The site on this target, a nuclear transport factor 2 family protein from a Betaproteobacteria bacterium, poses a problem of mixed chemistry. It consists mostly of β-strands, on which hydrophobic side chains lie among polar and charged ones. A binder has to cover the former without burying the latter unpaired.

Target sequence: MLVALLVVGCSRTDPEKALRAAVAEMESAVKARDNARLMNFLASDFSRSGAGGMTKDEARRTVGAVFLTNPNIYVNATIRELEFTGSEAKVRITVIAGGGSGIIPERAQSWDFNTRWRFEKDKWWIERAEWTELL

The starting design is a 69-residue helical minibinder: SREGLRRLIEILGPEFERELEEFFRNNPRKARRFFEGDDDEDDEEERRIVLAILQIAFQVQVKKKLEQQ

A model of the two together, with the target as the first chain:
Amino acid sequence: MLVALLVVGCSRTDPEKALRAAVAEMESAVKARDNARLMNFLASDFSRSGAGGMTKDEARRTVGAVFLTNPNIYVNATIRELEFTGSEAKVRITVIAGGGSGIIPERAQSWDFNTRWRFEKDKWWIERAEWTELL
Amino acid sequence: SREGLRRLIEILGPEFERELEEFFRNNPRKARRFFEGDDDEDDEEERRIVLAILQIAFQVQVKKKLEQQ
Repeated sequence: MLVALLVVGCSRTDPEKALRAAVAEMESAVKARDNARLMNFLASDFSRSGAGGMTKDEARRTVGAVFLTNPNIYVNATIRELEFTGSEAKVRITVIAGGGSGIIPERAQSWDFNTRWRFEKDKWWIERAEWTELL
Repeated sequence: SREGLRRLIEILGPEFERELEEFFRNNPRKARRFFEGDDDEDDEEERRIVLAILQIAFQVQVKKKLEQQ
């Protein structure tokens, strides 16, 4: 029957949709304070570019400390720019987050992230990131 | 920092700018503190003002994302 042929014709997930989904899943991991799930998006050779460099292990420890000291976190990650080159992507993300021990947030910050991703093993991985605090 | 706020306005656009202007219009002493205060940025009042600004920014960002669905 033609229905089976239409299922085959539903092509692979659009690379842009997959990348946007990856960013959304990272946002969800932060909301849940799930460091392991968040770190799974970083390539094993991940590094922060620019001054103050940071490895994946250092990122894991830094984020872990933030999650431990902020039992309640709110976060929004919004993609501002997205550029694909072959199996790579450059993604600029504005992140606003806040947290604290109670319902009322005690602290907040905004960041401008510039990230470089690669597609490998059927998944998008962050290999490089650089960021600045906006406020 | 005032430069950081200008960047945030550029990123988030006119809705954030309008909400921010209304916030400062309704809170003139906080506006004076934020824009005319010393470089002494460790002030608890200034930290609370920055937190309020970022909460506004967060709500604008979330609302804009939902409207695009």

It meets the target through its first and fourth helices. All structures and binding effects described here are computed predictions, not experimental measurements. Each mutant is built by swapping binder residues in the best design so far, and is compared with that design.

## Mutant 1: G4E and L8K

In the binder's first helix, Gly4 grazes the target's Leu134 and Leu135, while Leu8 rests against Leu135. The G4E/L8K mutant, modelled in complex with the target, is seemingly a much weaker binder and is set aside. It has no reliable pose, so its contacts cannot be read. Placing charges beside a pair of leucines is plausibly costly, but neither swap can be singled out.

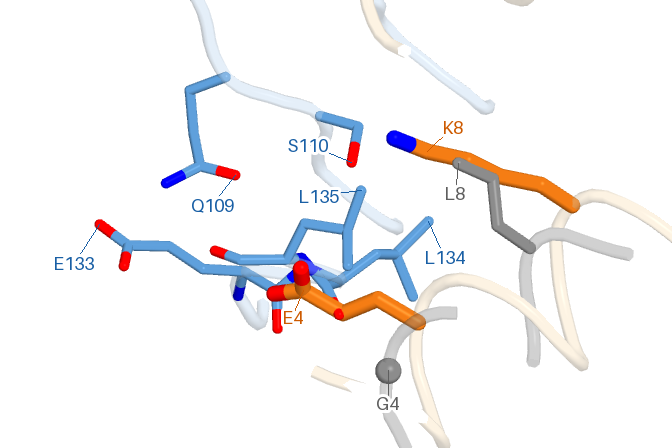
G4E and L8K laid onto the earlier design's pose near the target's Leu134 and Leu135, with old side chains in gray, new ones in orange and target residues in blue. The close-ups each come from a single predicted structure, whose polar contacts are dashed; only those that persist from model to model count as bonds in the text.

## Mutant 2: F58E and Q61F

In the fourth helix, the binder's Phe58 lies against the target's Tyr74, Val75, Asn76 and Ile96. Its Gln61 touches Asn76, Thr78 and Ile96, and hydrogen-bonds to Thr78 and the Thr94 backbone. On this prediction, F58E with Q61F would make binding far weaker. Glu58 keeps only Tyr74, and Phe61 touches Thr78 and Ile96 without hydrogen bonding. Lost ring packing and lost polar pairing may both contribute.

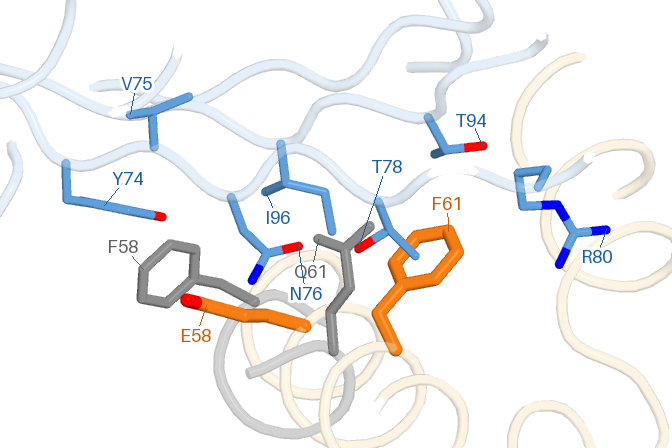
F58E and Q61F beside the target's Tyr74, Asn76, Thr78 and Ile96.

## Mutant 3: L51I

The binder's Leu51 sits against the target stretch from Pro105 to Ala108. For the L51I mutant, the predicted affinity improves, and it becomes the best design so far. Ile51 touches the same residues, while the binder's Gln55 gains contact with Pro105. Isoleucine branches closer to the backbone and may fit this stretch more snugly, although the contacts barely distinguish the two isomers.

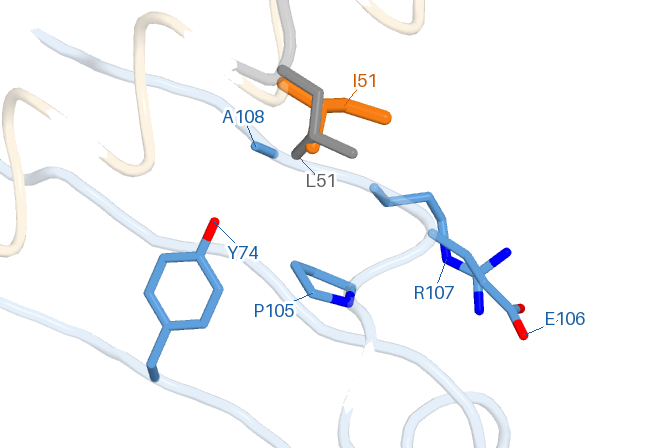
L51I beside the target's Pro105, Glu106, Arg107 and Ala108.

## Mutant 4: I51V and Q55H

The binder's Ile51 covers the target's Pro105 through Ala108, and Gln55 leans on Pro105. Judged against the best design so far, I51V with Q55H is expected to leave binding about the same, and neither swap is kept. Val51 loses Glu106, whereas His55 adds Tyr74. A small loss and a small gain may cancel, or both swaps may simply be tolerated.

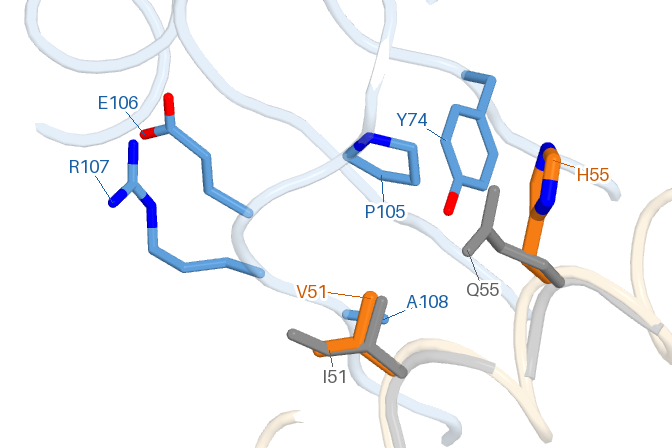
I51V and Q55H near the target's Tyr74, Pro105 and Glu106.

## Mutant 5: L54K

The binder's Leu54 nestles against the target's Ala108, Gln109 and Leu135. The L54K mutant, modelled with the target, is seemingly a weaker binder. Lys54 retains these neighbours and adds backbone hydrogen bonds with Ala108 and Leu135. Other contacts shift, with the binder's Arg7 bonding to the target's Glu133 backbone and Ile51 losing Arg107. The new bonds probably fail to repay the cost of taking a charge out of water at a spot that leucine fits well.

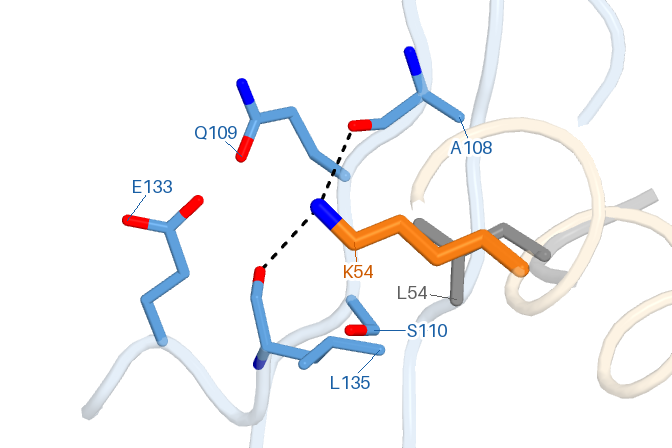
L54K among the target's Ala108, Gln109 and Leu135.

## Mutant 6: L5F and V62M

The binder's Leu5 only brushes the target's Leu134 and Leu135, and Val62 has no persistent target contact in the best design so far. On this prediction, L5F with V62M would make binding stronger, and both swaps join L51I from here on.

Phe5 settles on Leu135 and forms a backbone-to-backbone hydrogen bond with Leu134, which the binder's Leu8 now also reaches. Met62 just grazes the target's Asn76, and the binder's Lys65 loses its hydrogen bond to the Ala77 backbone. The ring may seat the first helix more firmly, though the gain belongs to the pair of swaps.

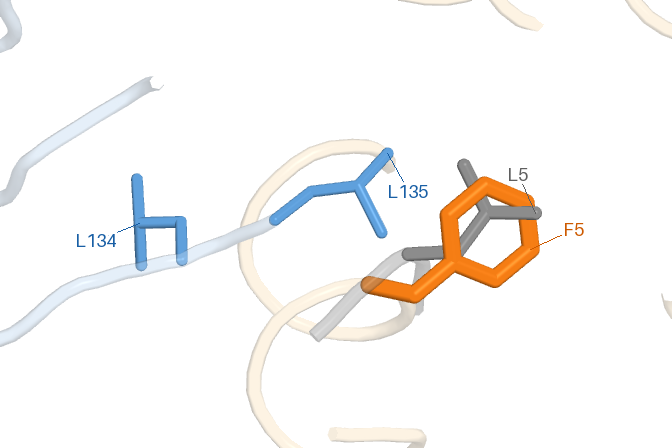
L5F next to the target's Leu134 and Leu135.

## Mutant 7: R47S and I53F

The binder's Arg47 skims the target's Glu106, and Ile53 lies against Leu135. For the R47S/I53F mutant, the computed affinity declines sharply. Ser47 makes no lasting contact, and Phe53 stays on Leu135. Elsewhere, the binder's Leu54 and Gln55 pick up the target's Ile96 and Tyr74, respectively, while Leu8 loses Leu134. The larger ring may shift the helices, but the contacts do not explain so large a drop.

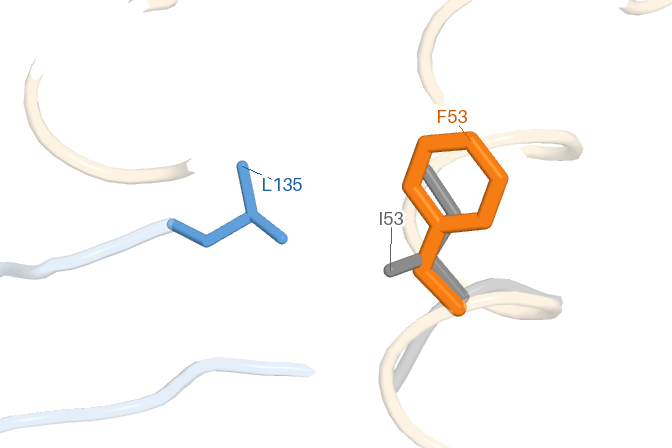
I53F beside the target's Leu135.

## Mutant 8: F5L and L12W

The binder's Phe5 covers the target's Leu135 and bonds to the Leu134 backbone, while Leu12 touches Ile96. Judged against the best design so far, F5L with L12W is predicted to confer greatly diminished binding. Leu5 loses the backbone bond and hardly reaches Leu135, from which the binder's Ile53 also parts. Trp12 gains no partner beyond Ile96. A looser hold on Leu135 and crowding by the bulky indole are both possible causes.

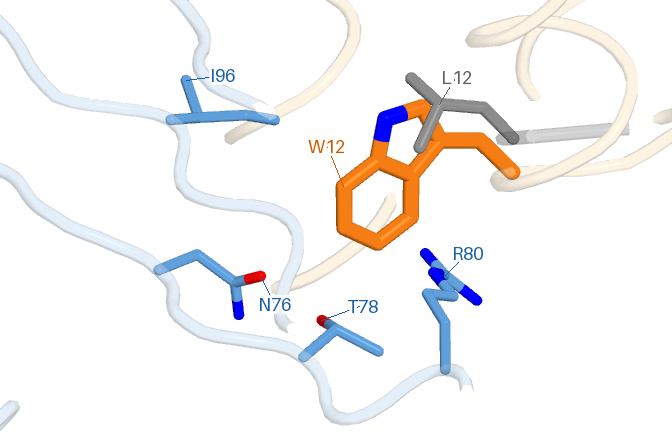
L12W near the target's Asn76, Thr78, Arg80 and Ile96.

## Mutant 9: I51S

The binder's Ile51 now rests on the target's Pro105, Glu106 and Arg107. In the modelled complex, the I51S mutant is seemingly a weaker binder. Ser51 makes only glancing contact with Pro105 and Ala108. Given the results with leucine, isoleucine and valine, this position appears to need enough nonpolar bulk to cover the stretch, which small, polar serine lacks.

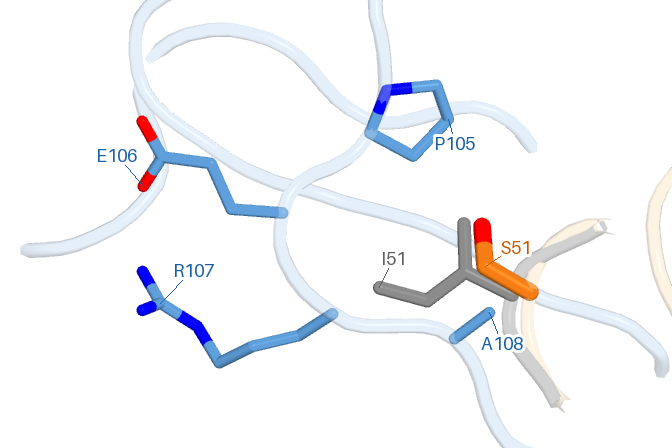
I51S facing the target stretch from Pro105 to Ala108.

## Mutant 10: F34L

Phe34, in the binder's third helix, has only marginal contact with the target's Leu135. On this prediction, F34L would make binding far weaker. Leu34 has no stable target contact, and the losses spread: the binder's Val50 and Ile53 leave Leu135, and Leu8 leaves Leu134. The ring probably braces the binder residues that surround these leucines, so a residue with little direct contact can still matter greatly.

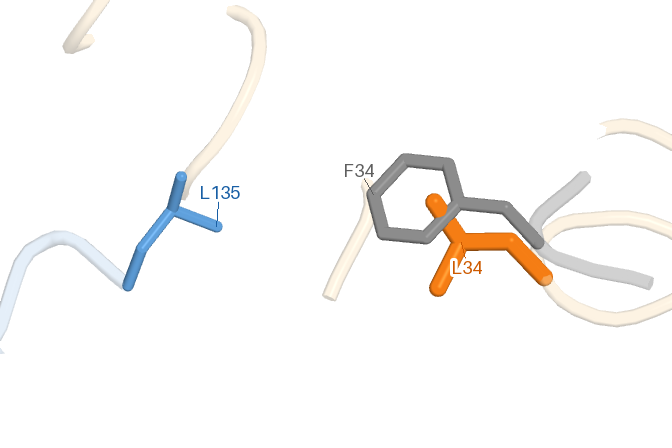
F34L near the target's Leu135.

## Mutant 11: F5L and K65N

The binder's Phe5 engages the target's Leu134 backbone and Leu135, and Lys65 forms a salt bridge with the target's Glu27. For the F5L/K65N mutant, the predicted affinity declines. Leu5 stays against Leu135 but again lacks the backbone bond. Asn65, shorter and neutral, gives up the bridge and merely brushes Asn76. Either loss could account for the result. The drop is milder than in mutant 8, which also carries F5L, suggesting that L12W has a cost of its own.

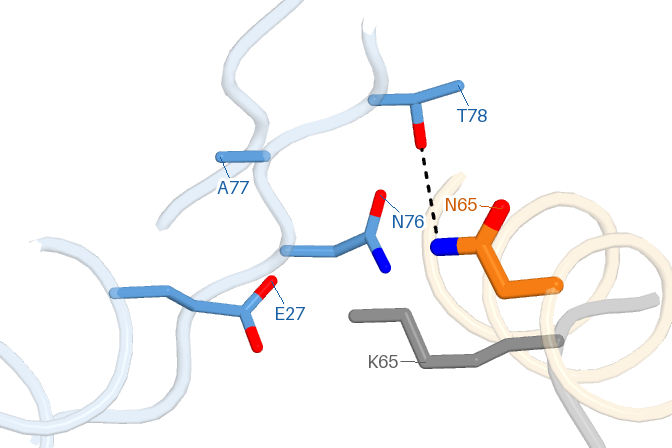
K65N near the target's Glu27, Asn76 and Ala77.

## Mutant 12: R47Q

The binder's Arg47 lies at the rim of the interface, in light contact with the target's Glu106. Judged against the best design so far, R47Q is expected to confer essentially no change in binding, and it is not adopted. Gln47 has no regular target partner. Although arginine and glutamate carry opposite charges, their passing contact apparently contributes little.

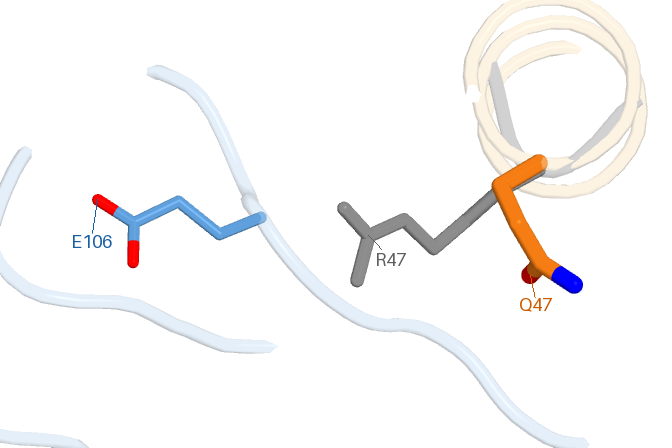
R47Q near the target's Glu106.

## Mutant 13: R7Q

The binder's Arg7 forms a salt bridge with the target's Asp112 and leans on Leu134, but also sits close to the like-charged Arg92. Modelled with the target, the R7Q mutant is seemingly no different as a binder, so Arg7 stays. Gln7 keeps Leu134, although the binder's Leu8 loses it. Removing the charge ends both an attraction and a repulsion, which may roughly balance.

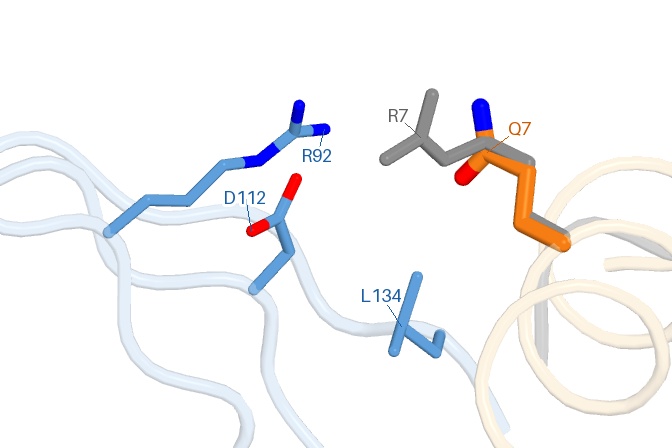
R7Q among the target's Arg92, Asp112 and Leu134.

## Mutant 14: I51V and L54Y

The binder's Ile51 contacts the target's Pro105 through Arg107, and Leu54 contacts Ala108, Gln109 and Leu135. On this prediction, I51V with L54Y would make binding much weaker. Val51 loses Glu106. Tyr54 reaches further, touching Ile96 and Ser110 and hydrogen-bonding to Gln109 and Ser110, while the binder's Ile53 comes off Leu135. Since valine is tolerated in mutant 4, tyrosine is the likelier cause, perhaps being too large for the space despite its added contacts.

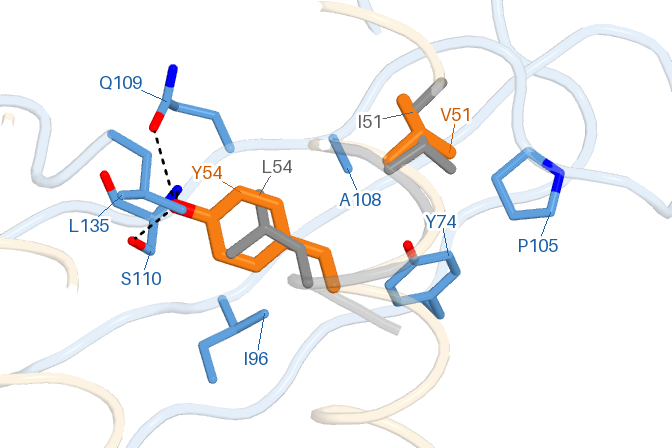
I51V and L54Y near the target's Pro105, Gln109, Ser110 and Leu135.

## Mutant 15: L12P and F58L

The binder's Leu12 touches the target's Ile96, and Phe58 spans Tyr74, Val75 and Asn76. For the L12P/F58L mutant, the computed affinity falls steeply. No dependable pose emerges from which to read new contacts. Proline lacks the backbone NH that a helix needs and may distort the first helix, while leucine offers less flat surface than phenylalanine. Their effects cannot be separated here.

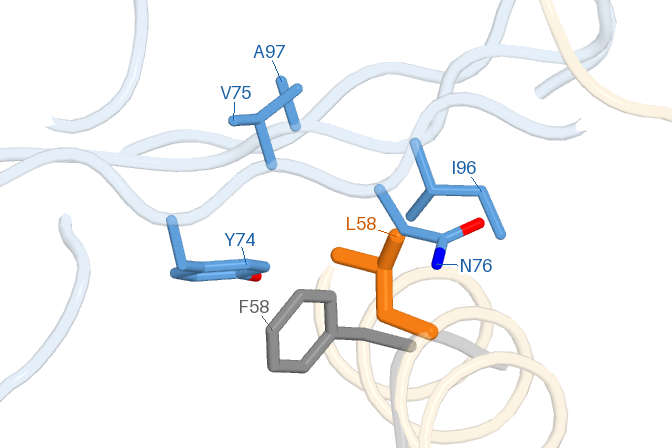
F58L laid onto the earlier design's pose, beside the target's Tyr74, Val75 and Asn76.

## Mutant 16: L54F and Q61R

The binder's Leu54 adjoins the target's Ala108, Gln109 and Leu135, while Gln61 touches Asn76 and hydrogen-bonds to Thr78. Judged against the best design so far, L54F with Q61R is predicted to confer diminished binding. Phe54 keeps Ala108 but trades Gln109 and Leu135 for Tyr74, Pro105 and Ile96 through Gly98. Arg61 hydrogen-bonds to both Asn76 and Thr78. The ring may fit poorly where leucine sits, and arginine's length and charge may also carry a cost.

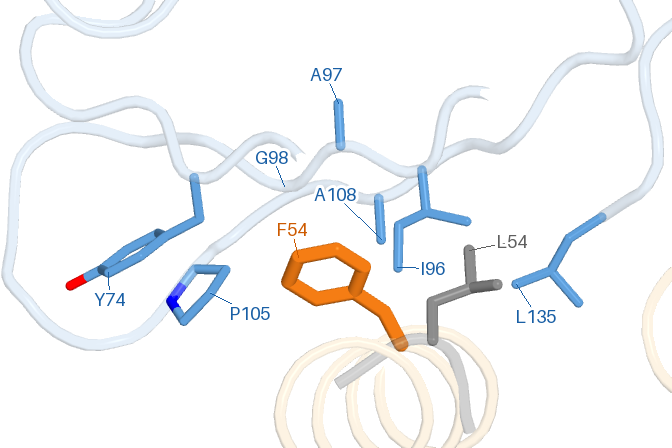
L54F near the target's Tyr74, Ile96, Ala108 and Leu135.

## Mutant 17: R47A

This swap cuts the binder's Arg47, which grazes the target's Glu106, back to a methyl group. The modelled R47A mutant seemingly binds about as well as the best design so far, which remains unchanged. Ala47 makes no sustained target contact. With both glutamine and alanine tolerated here, the large loss in mutant 7 more probably comes from I53F than from R47S.

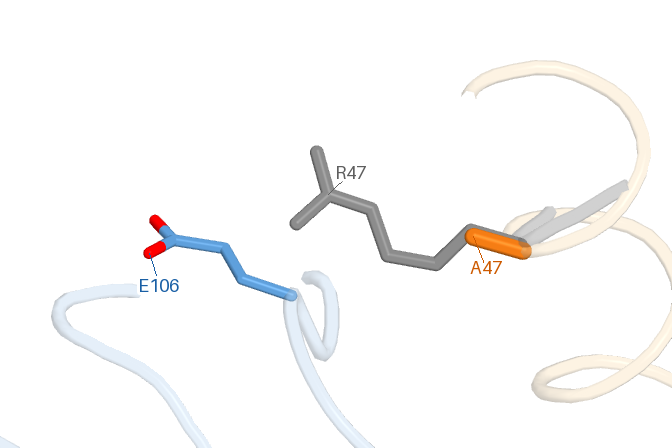
R47A near the target's Glu106.

## Mutant 18: Q61M

The binder's Gln61 rests on the target's Asn76 and hydrogen-bonds to Thr78. On this prediction, Q61M would make binding weaker. Met61 touches Asn76, Thr78, Thr94 and Ile96 but loses the hydrogen bond. The binder's Lys65 gains contact with Asn76 and a bond to the Ala77 backbone, evidently without making up the difference. Taken with the phenylalanine and arginine mutants, this suggests that the spot suits a neutral, mid-sized side chain able to pair with Thr78.

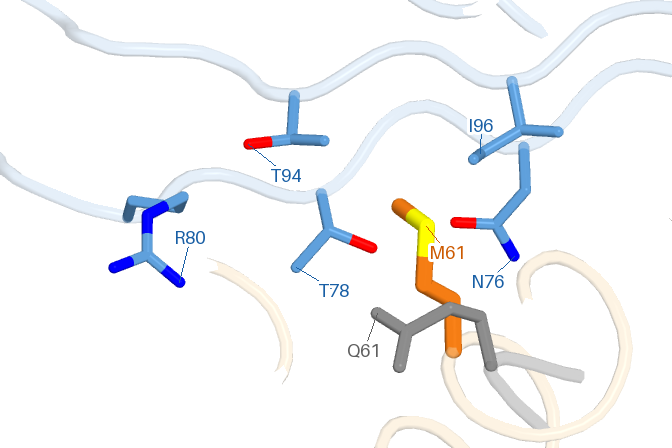
Q61M beside the target's Asn76, Thr78, Thr94 and Ile96.

## The resulting design

The best design overall is mutant 6, which carries L5F, L51I and V62M. It is predicted to bind far better than the starting design, with a confidently modelled interface.

Final sequence: SREGFRRLIEILGPEFERELEEFFRNNPRKARRFFEGDDDEDDEEERRIVIAILQIAFQVQMKKKLEQQ

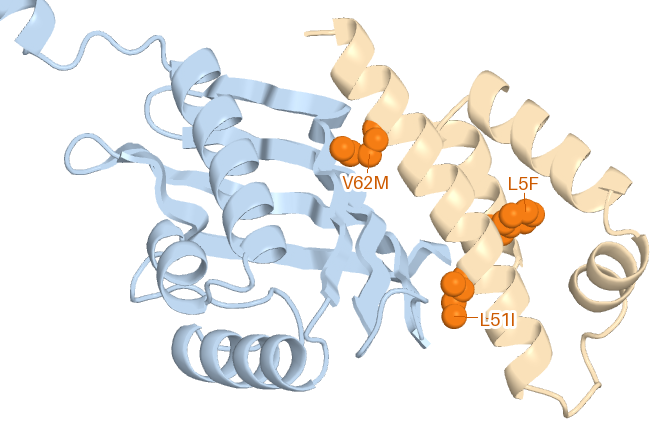
The whole final complex, with the target in pale blue, the binder in pale orange and the side chains that differ from the start as orange spheres.

## What the target wants from a binder

The predictions favor a closely fitted hydrophobic cluster around the target's Leu134 and Leu135. The binder supplies it through Phe5, Leu8, Ile11, Val50, Ile53 and Leu54, apparently braced by Phe34. Position 54 does best with leucine, and position 51 with a branched aliphatic residue, preferably isoleucine, against the target's Pro105 through Arg107.

Further along the site, they favor a neutral amide at binder position 61 to hydrogen-bond with the target's Thr78. They also support keeping the binder's Phe58 over Tyr74 through Asn76, Leu12 on Ile96 and Lys65 opposite Glu27, although these positions are changed only in paired swaps. The charges at binder positions 7 and 47 appear dispensable.

The clearest changes to avoid, by these predictions, are shrinking the binder's Phe34, placing serine at 51, introducing lysine at 54 and replacing the amide at 61 with methionine. Paired swaps also argue against charges at 4, 8 and 58, aromatic rings at 53 and 54, and tryptophan or proline at 12. At this site, added contacts and hydrogen bonds do not by themselves improve predicted binding, and the fit of each side chain appears to matter more.